Side-chain swaps in an antibody Fv modelled against a Tannerella forsythia DnaA domain protein

The target is the chromosomal replication initiator DnaA C-terminal domain-containing protein from Tannerella forsythia.

Target sequence: MKEWALVNRACRACGVSKEELLSNSRKRDVVVARQMLCYVLRKKGYAWQMCGRVVGRDHATAMHGARVFAEQLSLGETLTVHVWQAFEGANALIASAGDRTCSF

Starting Fv, numbered sequentially along each chain: VH: EVQLVQSGAEVKEPGSSVKVSCKASGGTFSNYLISWVRQAPGQGLEWMGVIAISSGRTNYAQKFQGRVTITADESTTTVYMELSSLRSDDTALYYCAREDLNKISPLSIAVPLDPWGQGTLVTVSS VL: AIRMTQSPSSLSASVGDRVTITCRASQSIRNSLNWYQQKPGKAPKVLIYGASSLESGVPSRFSGSGSGTDFTLTISRLQPEDFATYYCQQNYIVPWSFGGGTKVEIK

Backbone model:
């Protein structure tokens, strides 16, 4: 299941557990992790219903989360940028050092 | 259809300030992010900053930090960009452009700059 | 900040030619790249977003490809109205940045 690899990667980048991510937690890091995951799943071509299912939410919440994440990236919000770069860099470091074309 | 209409051309003295307006029509203004991009004569495009309309929050490129101020007025659906301490190399065509986050589609969440205003020429006399 | 390098800076081509413009990012931006067309005296117009998605109303002779650091805009059959300057732009990490542009001149 390829979406679970993305879930694990998001959890690592944000420093949250999978259980927390799927919970009703409103902790900032957990909220950002869900929002980032909706953003990434959408960029991978997943339907909004599937994005919602992966994070334990409905499709409207998933759409809103992805929008908020994109907005926070544009605003340069510090935690958002940090976890985004950590998410994008983590798989490249594990898979192949220095191969920037495969970064996720 | 969303349209962005900017204020007219301006001629300014060095050391002064300019305030360019960008009036939006169509769509839901409160959901927009509006960026400002400039283009010096014969040069490329340079991003200056962005405002999120709903919150009034801004992010400025470091080159313009301290000289640029972007504000919005929701009641008139207008965004303003003010650039202070003008110098001759600030002579440029200044564009506003929307990052319409409602354009997130089933195929993509890329947020291009669309639409653009017509541009406002600011000339700083040397 | 992410530096975007476009090449060539200019080119001349005939109507009907296949034209290829490249854009390189100083670090991976995955598919967070947009292409714009700017005609003289006009504002830029989006052609392609997310590296390869064609904007509504843009002719199918335009296509985009690439991911990571290397991106390509292709015009499969150049038309007289394609005389313009083309810019890539990353929207991966602020500050947003543009390539230096490629001026396409029709012979």
């Amino acid at each position: 299941m390829k979406e679970w690899a993305l879930v694990n990667r998001a959890c690592r980048a944000c420093g949250v557990s999978k259980e927390e991510l799927l919970s009703n937690s409103r902790k900032r890091d957990v909220v950002v992790a869900r929002q980032m995951l909706c953003y990434v799943l959408r960029k991978k071509g997943y339907a909004w219903q599937m994005c919602g299912r992966v994070v334990g939410r409905d499709h409207a919440t998933a759409m809103h989360g992805a929008r908020v994440f994109a907005e926070q990236l544009s605003l340069g919000e510090t935690l958002t940028v940090h976890v985004w770069q950590a998410f994008e860099g983590a798989n490249a470091l594990i898979a192949s050092a220095g191969d920037r074309t495969c970064s996720f | 259809e969303v349209q962005l209409v900017q204020s007219g051309a301006e001629v300014k003295e060095p050391g002064s300030s300019v305030k360019v307006s960008c009036k939006a029509s169509g769509g839901t203004f409160s959901n927009y992010l509006i960026s400002w991009v400039r283009q010096a004569p014969g040069q490329g495009l340079e991003w200056m900053g962005v405002i999120a309309i709903s919150s009034g929050r801004t992010n400025y490129a470091q080159k313009f930090q301290g000289r640029v101020t972007i504000t919005a007025d929701e009641s008139t659906t207008t965004v303003y960009m003010e650039l202070s301490s003008l110098r001759s190399d600030d002579t440029a065509l200044y564009y506003c452009a929307r990052e319409d986050l409602n354009k997130i589609s089933p195929l993509s969440i890329a947020v291009p700059l669309d639409p653009w205003g017509q541009g406002t020429l600011v000339t700083v006399s040397s | 900040a992410i530096r975007m390098t476009q090449s060539p800076s200019s080119l001349s081509a005939s109507v009907g030619d296949r034209v290829t413009i490249t854009c390189r990012a100083s670090q991976s931006i995955r598919n967070s790249l947009n292409w714009y067309q700017q005609k003289p005296g006009k504002a830029p117009k989006v052609l392609i977003y997310g590296a390869s998605s064609l904007e509504s109303g843009v002719p199918s002779r335009f296509s985009g490809s690439g991911s990571g650091t290397d991106f390509t805009l292709t015009i499969s059959r150049l038309q007289p109205e394609d005389f313009a300057t083309y810019y890539c732009q990353q929207n991966y990490i602020v500050p947003w940045s543009f390539g230096g542009g490629t001026k396409v001149e029709i012979k």

All structures and binding outcomes described here are computational predictions, and none has been measured.

The first design combines VH Arg57Glu and VH Leu107Arg. Arg57, in CDR-H2, hydrogen-bonds to target Gln72 and lies against target Leu75, while Leu107, in CDR-H3, makes no consistent contact. Predicted affinity decreases sharply, and the starting Fv is retained. The complex cannot be modelled reliably, so the new contacts are unknown. Reversing the charge at an interacting position is a plausible cause, although the swaps are not separated here.

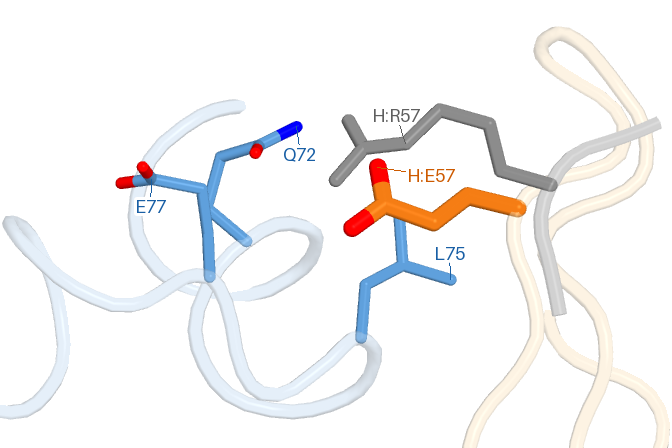
VH Arg57Glu, overlaid on the earlier pose near target Gln72, Leu75 and Glu77, with the old side chain in gray, the new one in orange and target residues in blue. Each close-up shows one of several predicted models, with close polar atoms joined by dashes; a bond that most other predictions lack is treated as absent in the text.

VL Ile93Phe changes a CDR-L3 residue that rests against target Trp84 and Gln85. Predicted affinity is essentially unchanged, and the swap is not kept. Phenylalanine meets the same residues, so its larger ring appears to add little, despite some new CDR-H3 contacts elsewhere.

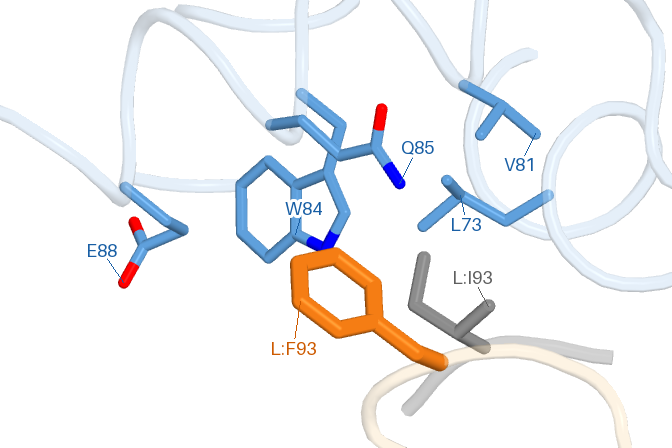
VL Ile93Phe with target Val81, Trp84 and Gln85.

VH Asn59Trp is paired with VL Arg30His. Asn59, in CDR-H2, hydrogen-bonds to the backbone of target Ser74 and touches target Leu75. Arg30, in CDR-L1, forms a salt bridge with target Glu88 but sits near the like charge of target Lys44. The pair is predicted to impair binding severely and is dropped. No dependable pose emerges. The bulk of tryptophan or the weak charge of histidine could be responsible.

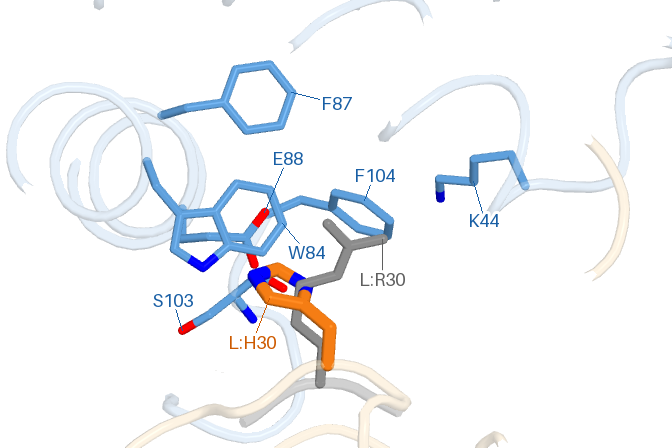
VL Arg30His, overlaid on the earlier pose near target Lys44, Trp84 and Glu88.

VL Val94Trp enlarges a CDR-L3 side chain in contact with target Ser74. The modelled interaction stays about as strong, so valine remains. Tryptophan hydrogen-bonds to the Ser74 backbone and reaches target Leu75 and Gly76, while VH Asn59 shifts its hydrogen bond from Ser74 to Leu75. Gains and losses may roughly cancel.

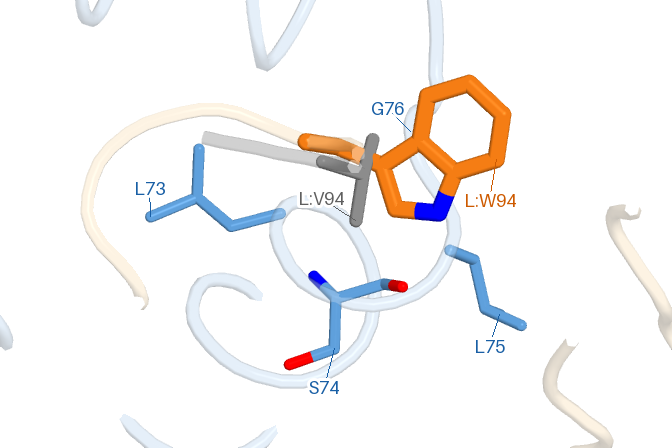
VL Val94Trp with target Ser74, Leu75 and Gly76.

VL Tyr92Glu replaces a CDR-L3 ring lying against target Trp84 and Glu88. The swap has little predicted effect on binding and is not adopted. Glutamate still touches Trp84 and gains a hydrogen bond to it, which may offset the cost of bringing a negative charge close to Glu88.

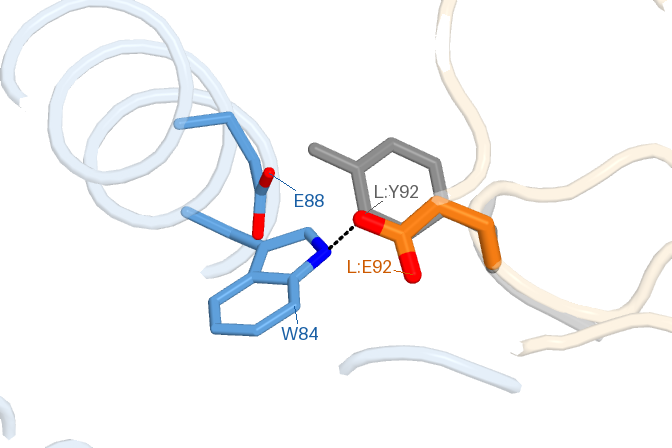
VL Tyr92Glu with target Trp84 and Glu88.

VL Ser32Tyr alters a CDR-L1 residue that has no stable contact with the target. Predicted affinity increases, making this the best design so far. Tyrosine packs against target Lys43 and Trp84 and hydrogen-bonds to target Lys43 and Glu88. It probably spans a gap that serine cannot, offering a ring to nonpolar surface and a hydroxyl to the charged groups.

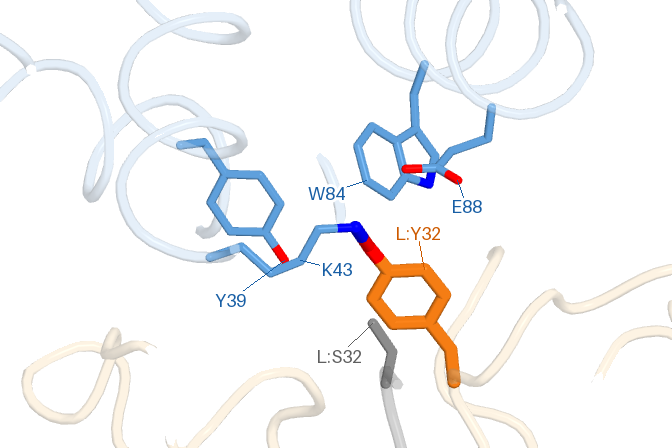
VL Ser32Tyr with target Tyr39, Lys43, Trp84 and Glu88.

On that background, VH Asn31Ser is combined with VH Ser55Asp. Asn31, in CDR-H1, contacts target Arg67 and hydrogen-bonds to it through the backbone, whereas Ser55, in CDR-H2, only grazes target Glu71. The modelled interaction gets weaker, and both swaps are discarded. Neither new residue holds a contact, and VL Tyr32 loses its hydrogen bond to target Lys43. Releasing Arg67 or placing an acid near Glu71 could each contribute.

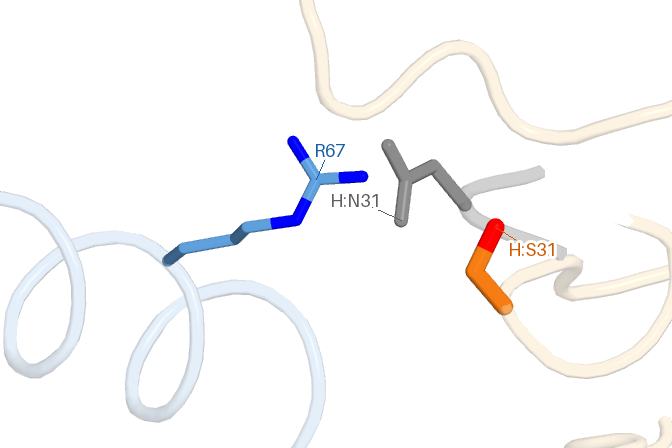
VH Asn31Ser with target Arg67.

Another design joins VH Leu101Ile and VL Arg30Tyr. In the best design so far, Leu101 of CDR-H3 only brushes target Arg67 and Ala70. Arg30 forms a salt bridge and a hydrogen bond with target Glu88, but lies near the positive charge of target Arg9. The combination is predicted to boost binding, and both swaps are carried forward. Isoleucine settles against Arg67 and Ala70, and tyrosine lies on Glu88, although VL Tyr32 gives up its hydrogen bond to target Lys43. Closer packing and relief of charge repulsion may outweigh the lost salt bridge, but the share of each swap is unknown.

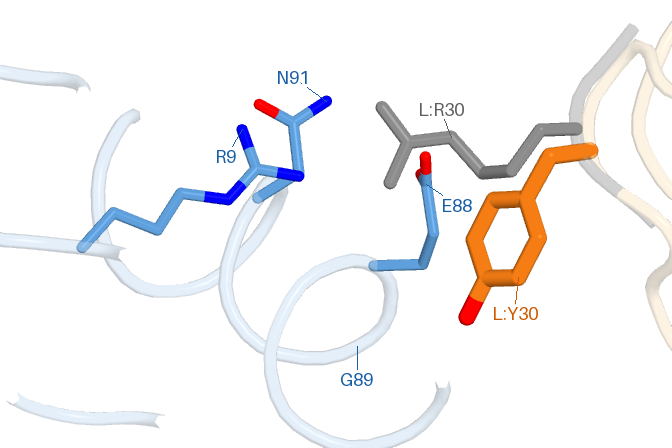
VL Arg30Tyr with target Arg9, Glu88 and Gly89.

VH Asn59Thr is tested with VL Tyr32Gln. Asn59 bonds to the backbone of target Ser74 and touches target Leu75, while Tyr32 contacts target Trp84 and hydrogen-bonds to target Glu88. Predicted affinity decreases steeply, and neither swap is kept. Threonine bonds to the Leu75 backbone instead, and glutamine merely skims target Tyr39 and Lys43. Given the earlier gain from Tyr32, losing its ring is a likely cause, though threonine may add to the cost.

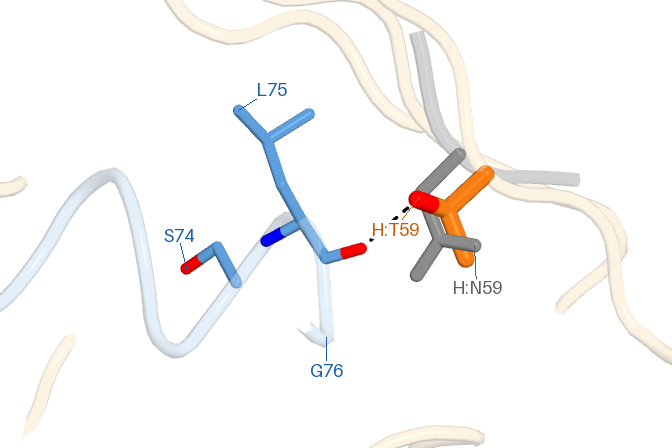
VH Asn59Thr with target Ser74, Leu75 and Gly76.

VH Ile101Pro exchanges the residue now seated against target Arg67 and Ala70. Predicted binding holds about level, and isoleucine stays. Proline keeps Arg67 but loses Ala70, while VH Ile104 picks up target Ala66. The Ala70 contact therefore seems dispensable, at least with this compensation.

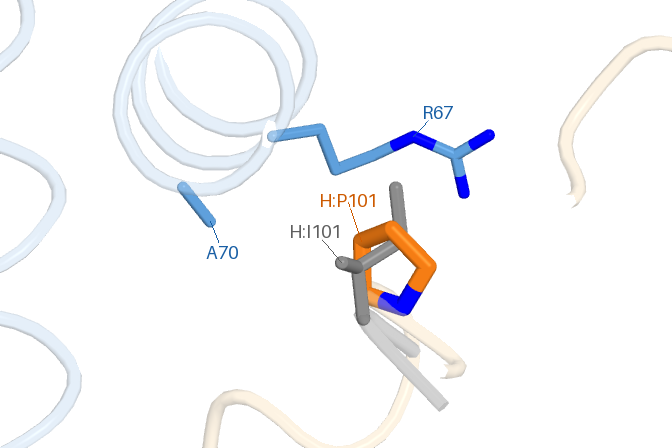
VH Ile101Pro with target Arg67 and Ala70.

VH Leu107Arg is next made alone, at a position that still has no consistent target contact. The modelled interaction gets stronger, and this becomes the best design so far. Arginine makes no steady contact either, so direct interactions do not explain the gain. The swap may reshape CDR-H3, since VH Lys103 and Ser105 now form backbone hydrogen bonds with target Lys43, and VH Pro106 leaves target Gly45. The result also points to VH Arg57Glu as the costly swap in the first design, although the background differs.

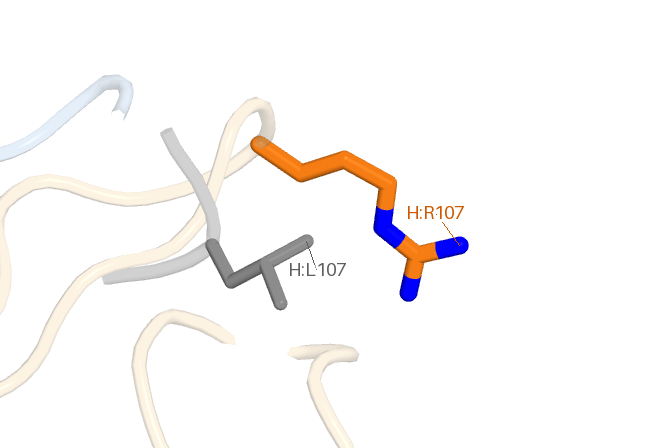
VH Leu107Arg, with the previous binder overlaid on the new pose and no target residue close enough to draw.

VH Arg57Ser shortens the side chain that hydrogen-bonds to target Gln72 and touches target Leu75. It is predicted to diminish binding, so arginine is retained. Serine keeps the Leu75 contact but loses Gln72. Together with the glutamate design, this suggests that the position benefits from a long hydrogen-bond donor, perhaps helped by its positive charge.

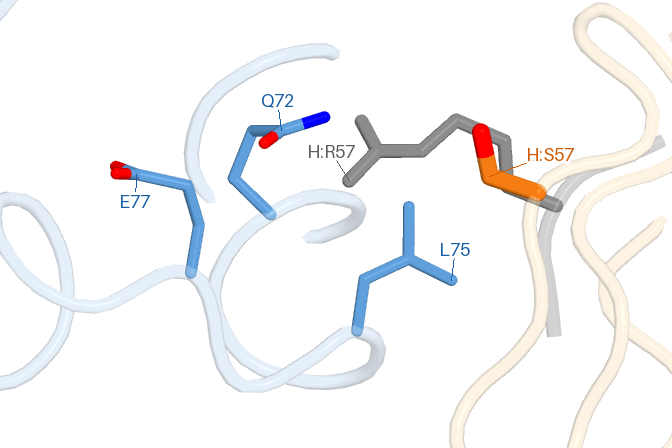
VH Arg57Ser with target Gln72, Leu75 and Glu77.

VH Ser54Ala and VH Glu99Asp are introduced together. Ser54, in CDR-H2, hydrogen-bonds to target Glu71, and Glu99, in CDR-H3, to target Ser74. The modelled interaction gets much weaker, and the pair is set aside. Alanine has no hydroxyl to offer Glu71, and the shorter aspartate scarcely reaches Ser74. The backbone bonds from VH Lys103 and Ser105 to target Lys43 also disappear. These polar contacts probably matter collectively, but their individual weights are unresolved.

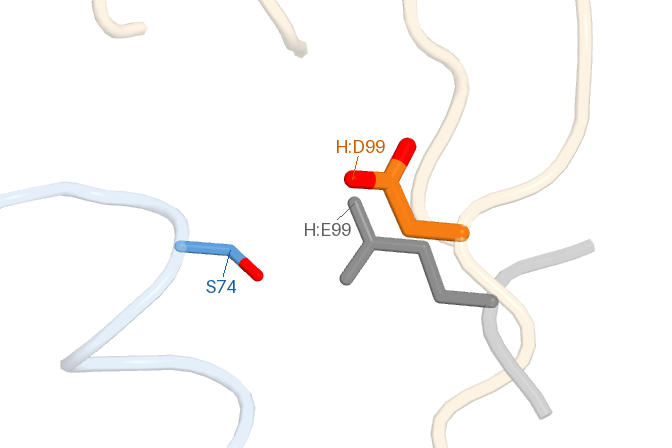
VH Glu99Asp with target Ser74.

VH Ile101Val accompanies VH Ser105Gly in CDR-H3. Ile101 contacts target Arg67 and Ala70, and Ser105 makes a backbone-to-backbone hydrogen bond with target Lys43. Predicted affinity decreases, and both swaps are dropped. Valine retains only Arg67, glycine sits loosely near target Arg42 and Lys43, and the backbone bonds from positions 103 and 105 to Lys43 are lost. Because proline at 101 gave up Ala70 at little cost, added loop flexibility from glycine is the likelier, though unproven, explanation.

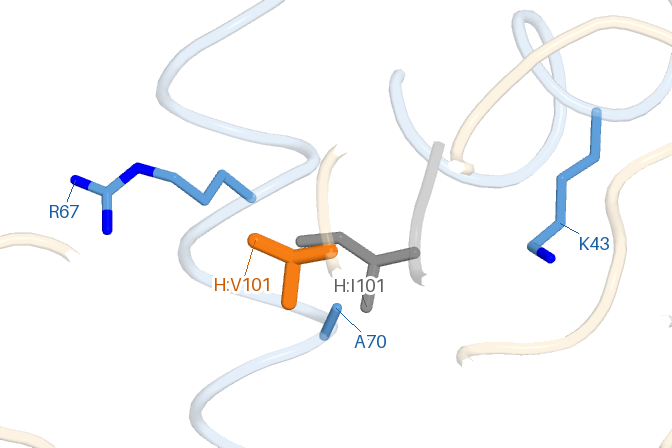
VH Ile101Val with target Lys43, Arg67 and Ala70.

VH Asn102Ser changes a CDR-H3 residue in only marginal contact with target Arg67. The swap is predicted to impair binding and is not kept. Serine makes no stable contact, and the backbone bond from VH Ser105 to target Lys43 gives way to one from VH Ile109. Asparagine may therefore serve mainly to support the loop's shape.

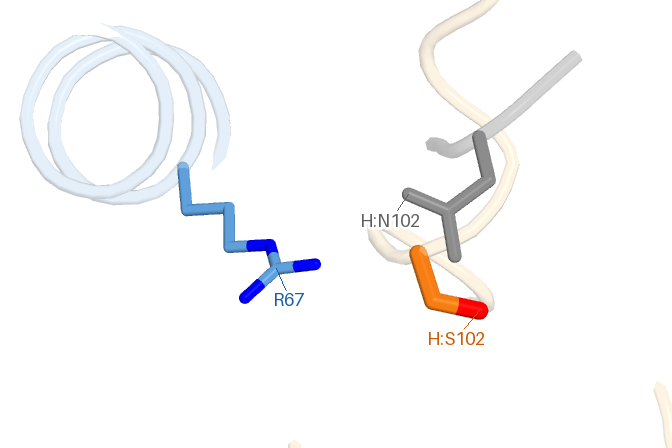
VH Asn102Ser with target Arg67.

VH Ile109Phe involves a CDR-H3 residue nestled among target Tyr39, Val40, Lys43 and Trp84, with a backbone hydrogen bond to Tyr39. The modelled interaction gets weaker, so isoleucine remains. Phenylalanine keeps that bond but trades packing against Tyr39 for target Lys44, and VL Tyr92 loses its backbone bond to Trp84. The site seems to fit a branched aliphatic group better than a larger, flat ring.

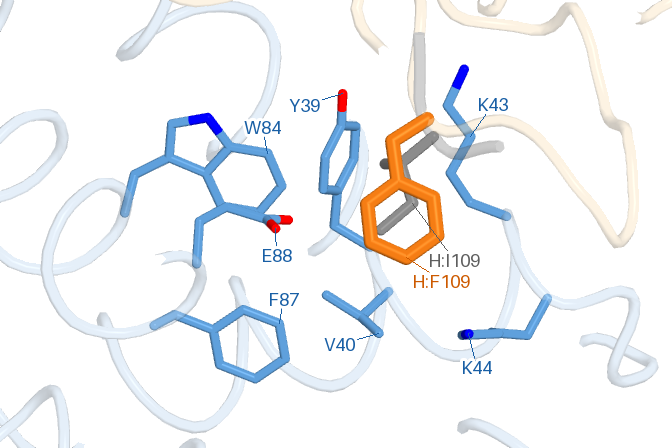
VH Ile109Phe with target Tyr39, Val40, Lys43, Lys44 and Trp84.

VH Ser105Pro is paired with VL Tyr92Asp. Ser105 provides its backbone bond to target Lys43, while Tyr92 lies across target Trp84, Gln85 and Glu88 and bonds to Trp84 through its backbone. The pair is predicted to diminish binding greatly and is discarded. Proline, which lacks a backbone NH and restricts the loop, loses Lys43 and only grazes target Arg42. Aspartate hydrogen-bonds to Trp84 but gives up the packing and puts a negative charge beside Glu88. Glutamate was tolerated at 92 earlier, so charge alone is an unlikely explanation, and the shorter side chain or the proline may matter more.

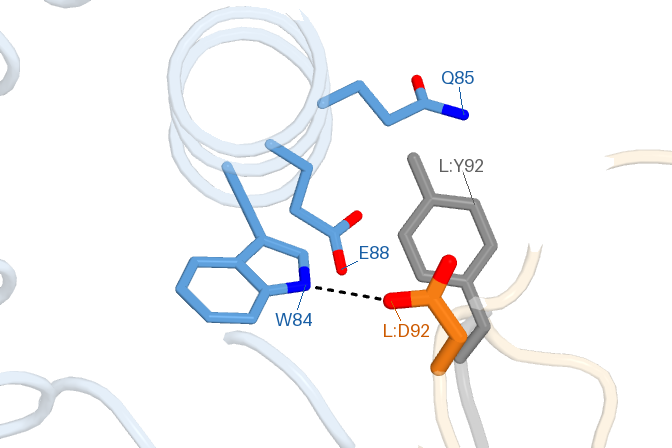
VL Tyr92Asp with target Trp84, Gln85 and Glu88.

VL Tyr30Lys replaces the ring resting on target Glu88. Predicted affinity decreases, and tyrosine is retained. Lysine touches Glu88 and hydrogen-bonds to its backbone without forming a salt bridge, while VL Tyr92 and Ile93 lose contact with target Gln85 and Val81, respectively. As with the original arginine, a positive charge seems to offer no advantage here despite the adjacent acid.

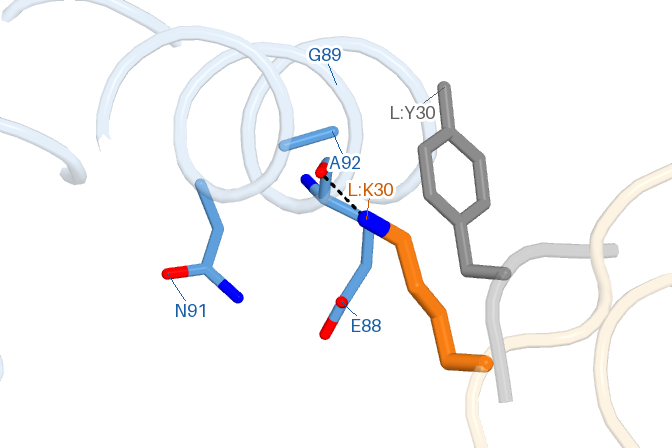
VL Tyr30Lys with target Glu88, Gly89 and Asn91.

The best design overall carries VH Leu101Ile, VH Leu107Arg, VL Arg30Tyr and VL Ser32Tyr. Its predicted binding is far stronger than that of the starting Fv, and its interface is modelled with confidence.

Final sequence: VH: EVQLVQSGAEVKEPGSSVKVSCKASGGTFSNYLISWVRQAPGQGLEWMGVIAISSGRTNYAQKFQGRVTITADESTTTVYMELSSLRSDDTALYYCAREDINKISPRSIAVPLDPWGQGTLVTVSS VL: AIRMTQSPSSLSASVGDRVTITCRASQSIYNYLNWYQQKPGKAPKVLIYGASSLESGVPSRFSGSGSGTDFTLTISRLQPEDFATYYCQQNYIVPWSFGGGTKVEIK

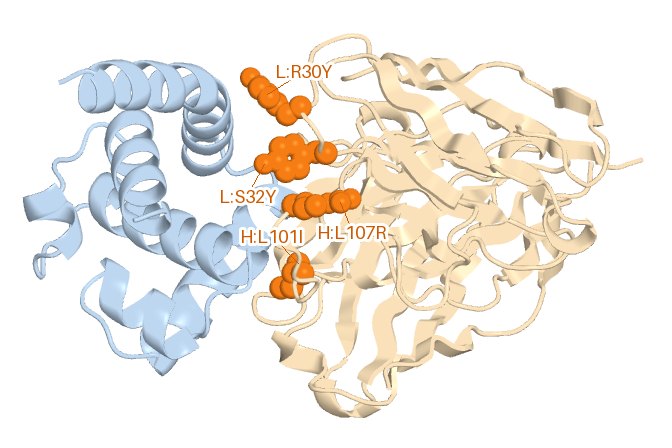
The final complex, with the target in pale blue, the binder in pale orange and the side chains that differ from the start as orange spheres.

Around target Trp84 and Glu88, the predictions favor tyrosine at VL 32, where both ring and hydroxyl are used, and tyrosine over lysine at VL 30. The neighboring CDR-L3 is more permissive, since glutamate at VL 92, phenylalanine at 93 and tryptophan at 94 each leave predicted binding about the same. Near target Tyr39, Val40 and Lys43, the models favor isoleucine at VH 109 and a CDR-H3 conformation that offers backbone hydrogen bonds to Lys43, apparently supported by VH Asn102, Ser105 and Arg107.

Along the target stretch from Arg67 to Leu75, the predictions favor a compact nonpolar residue at VH 101 and a long donor, arginine, at VH 57. They also support keeping the polar contacts of VH Asn31, Ser54, Asn59 and Glu99, although these were changed only in pairs. They argue against shortening side chains that make hydrogen bonds, placing an acid at VH 57 or putting a bulky ring at VH 109, and more tentatively against glycine or proline at VH 105.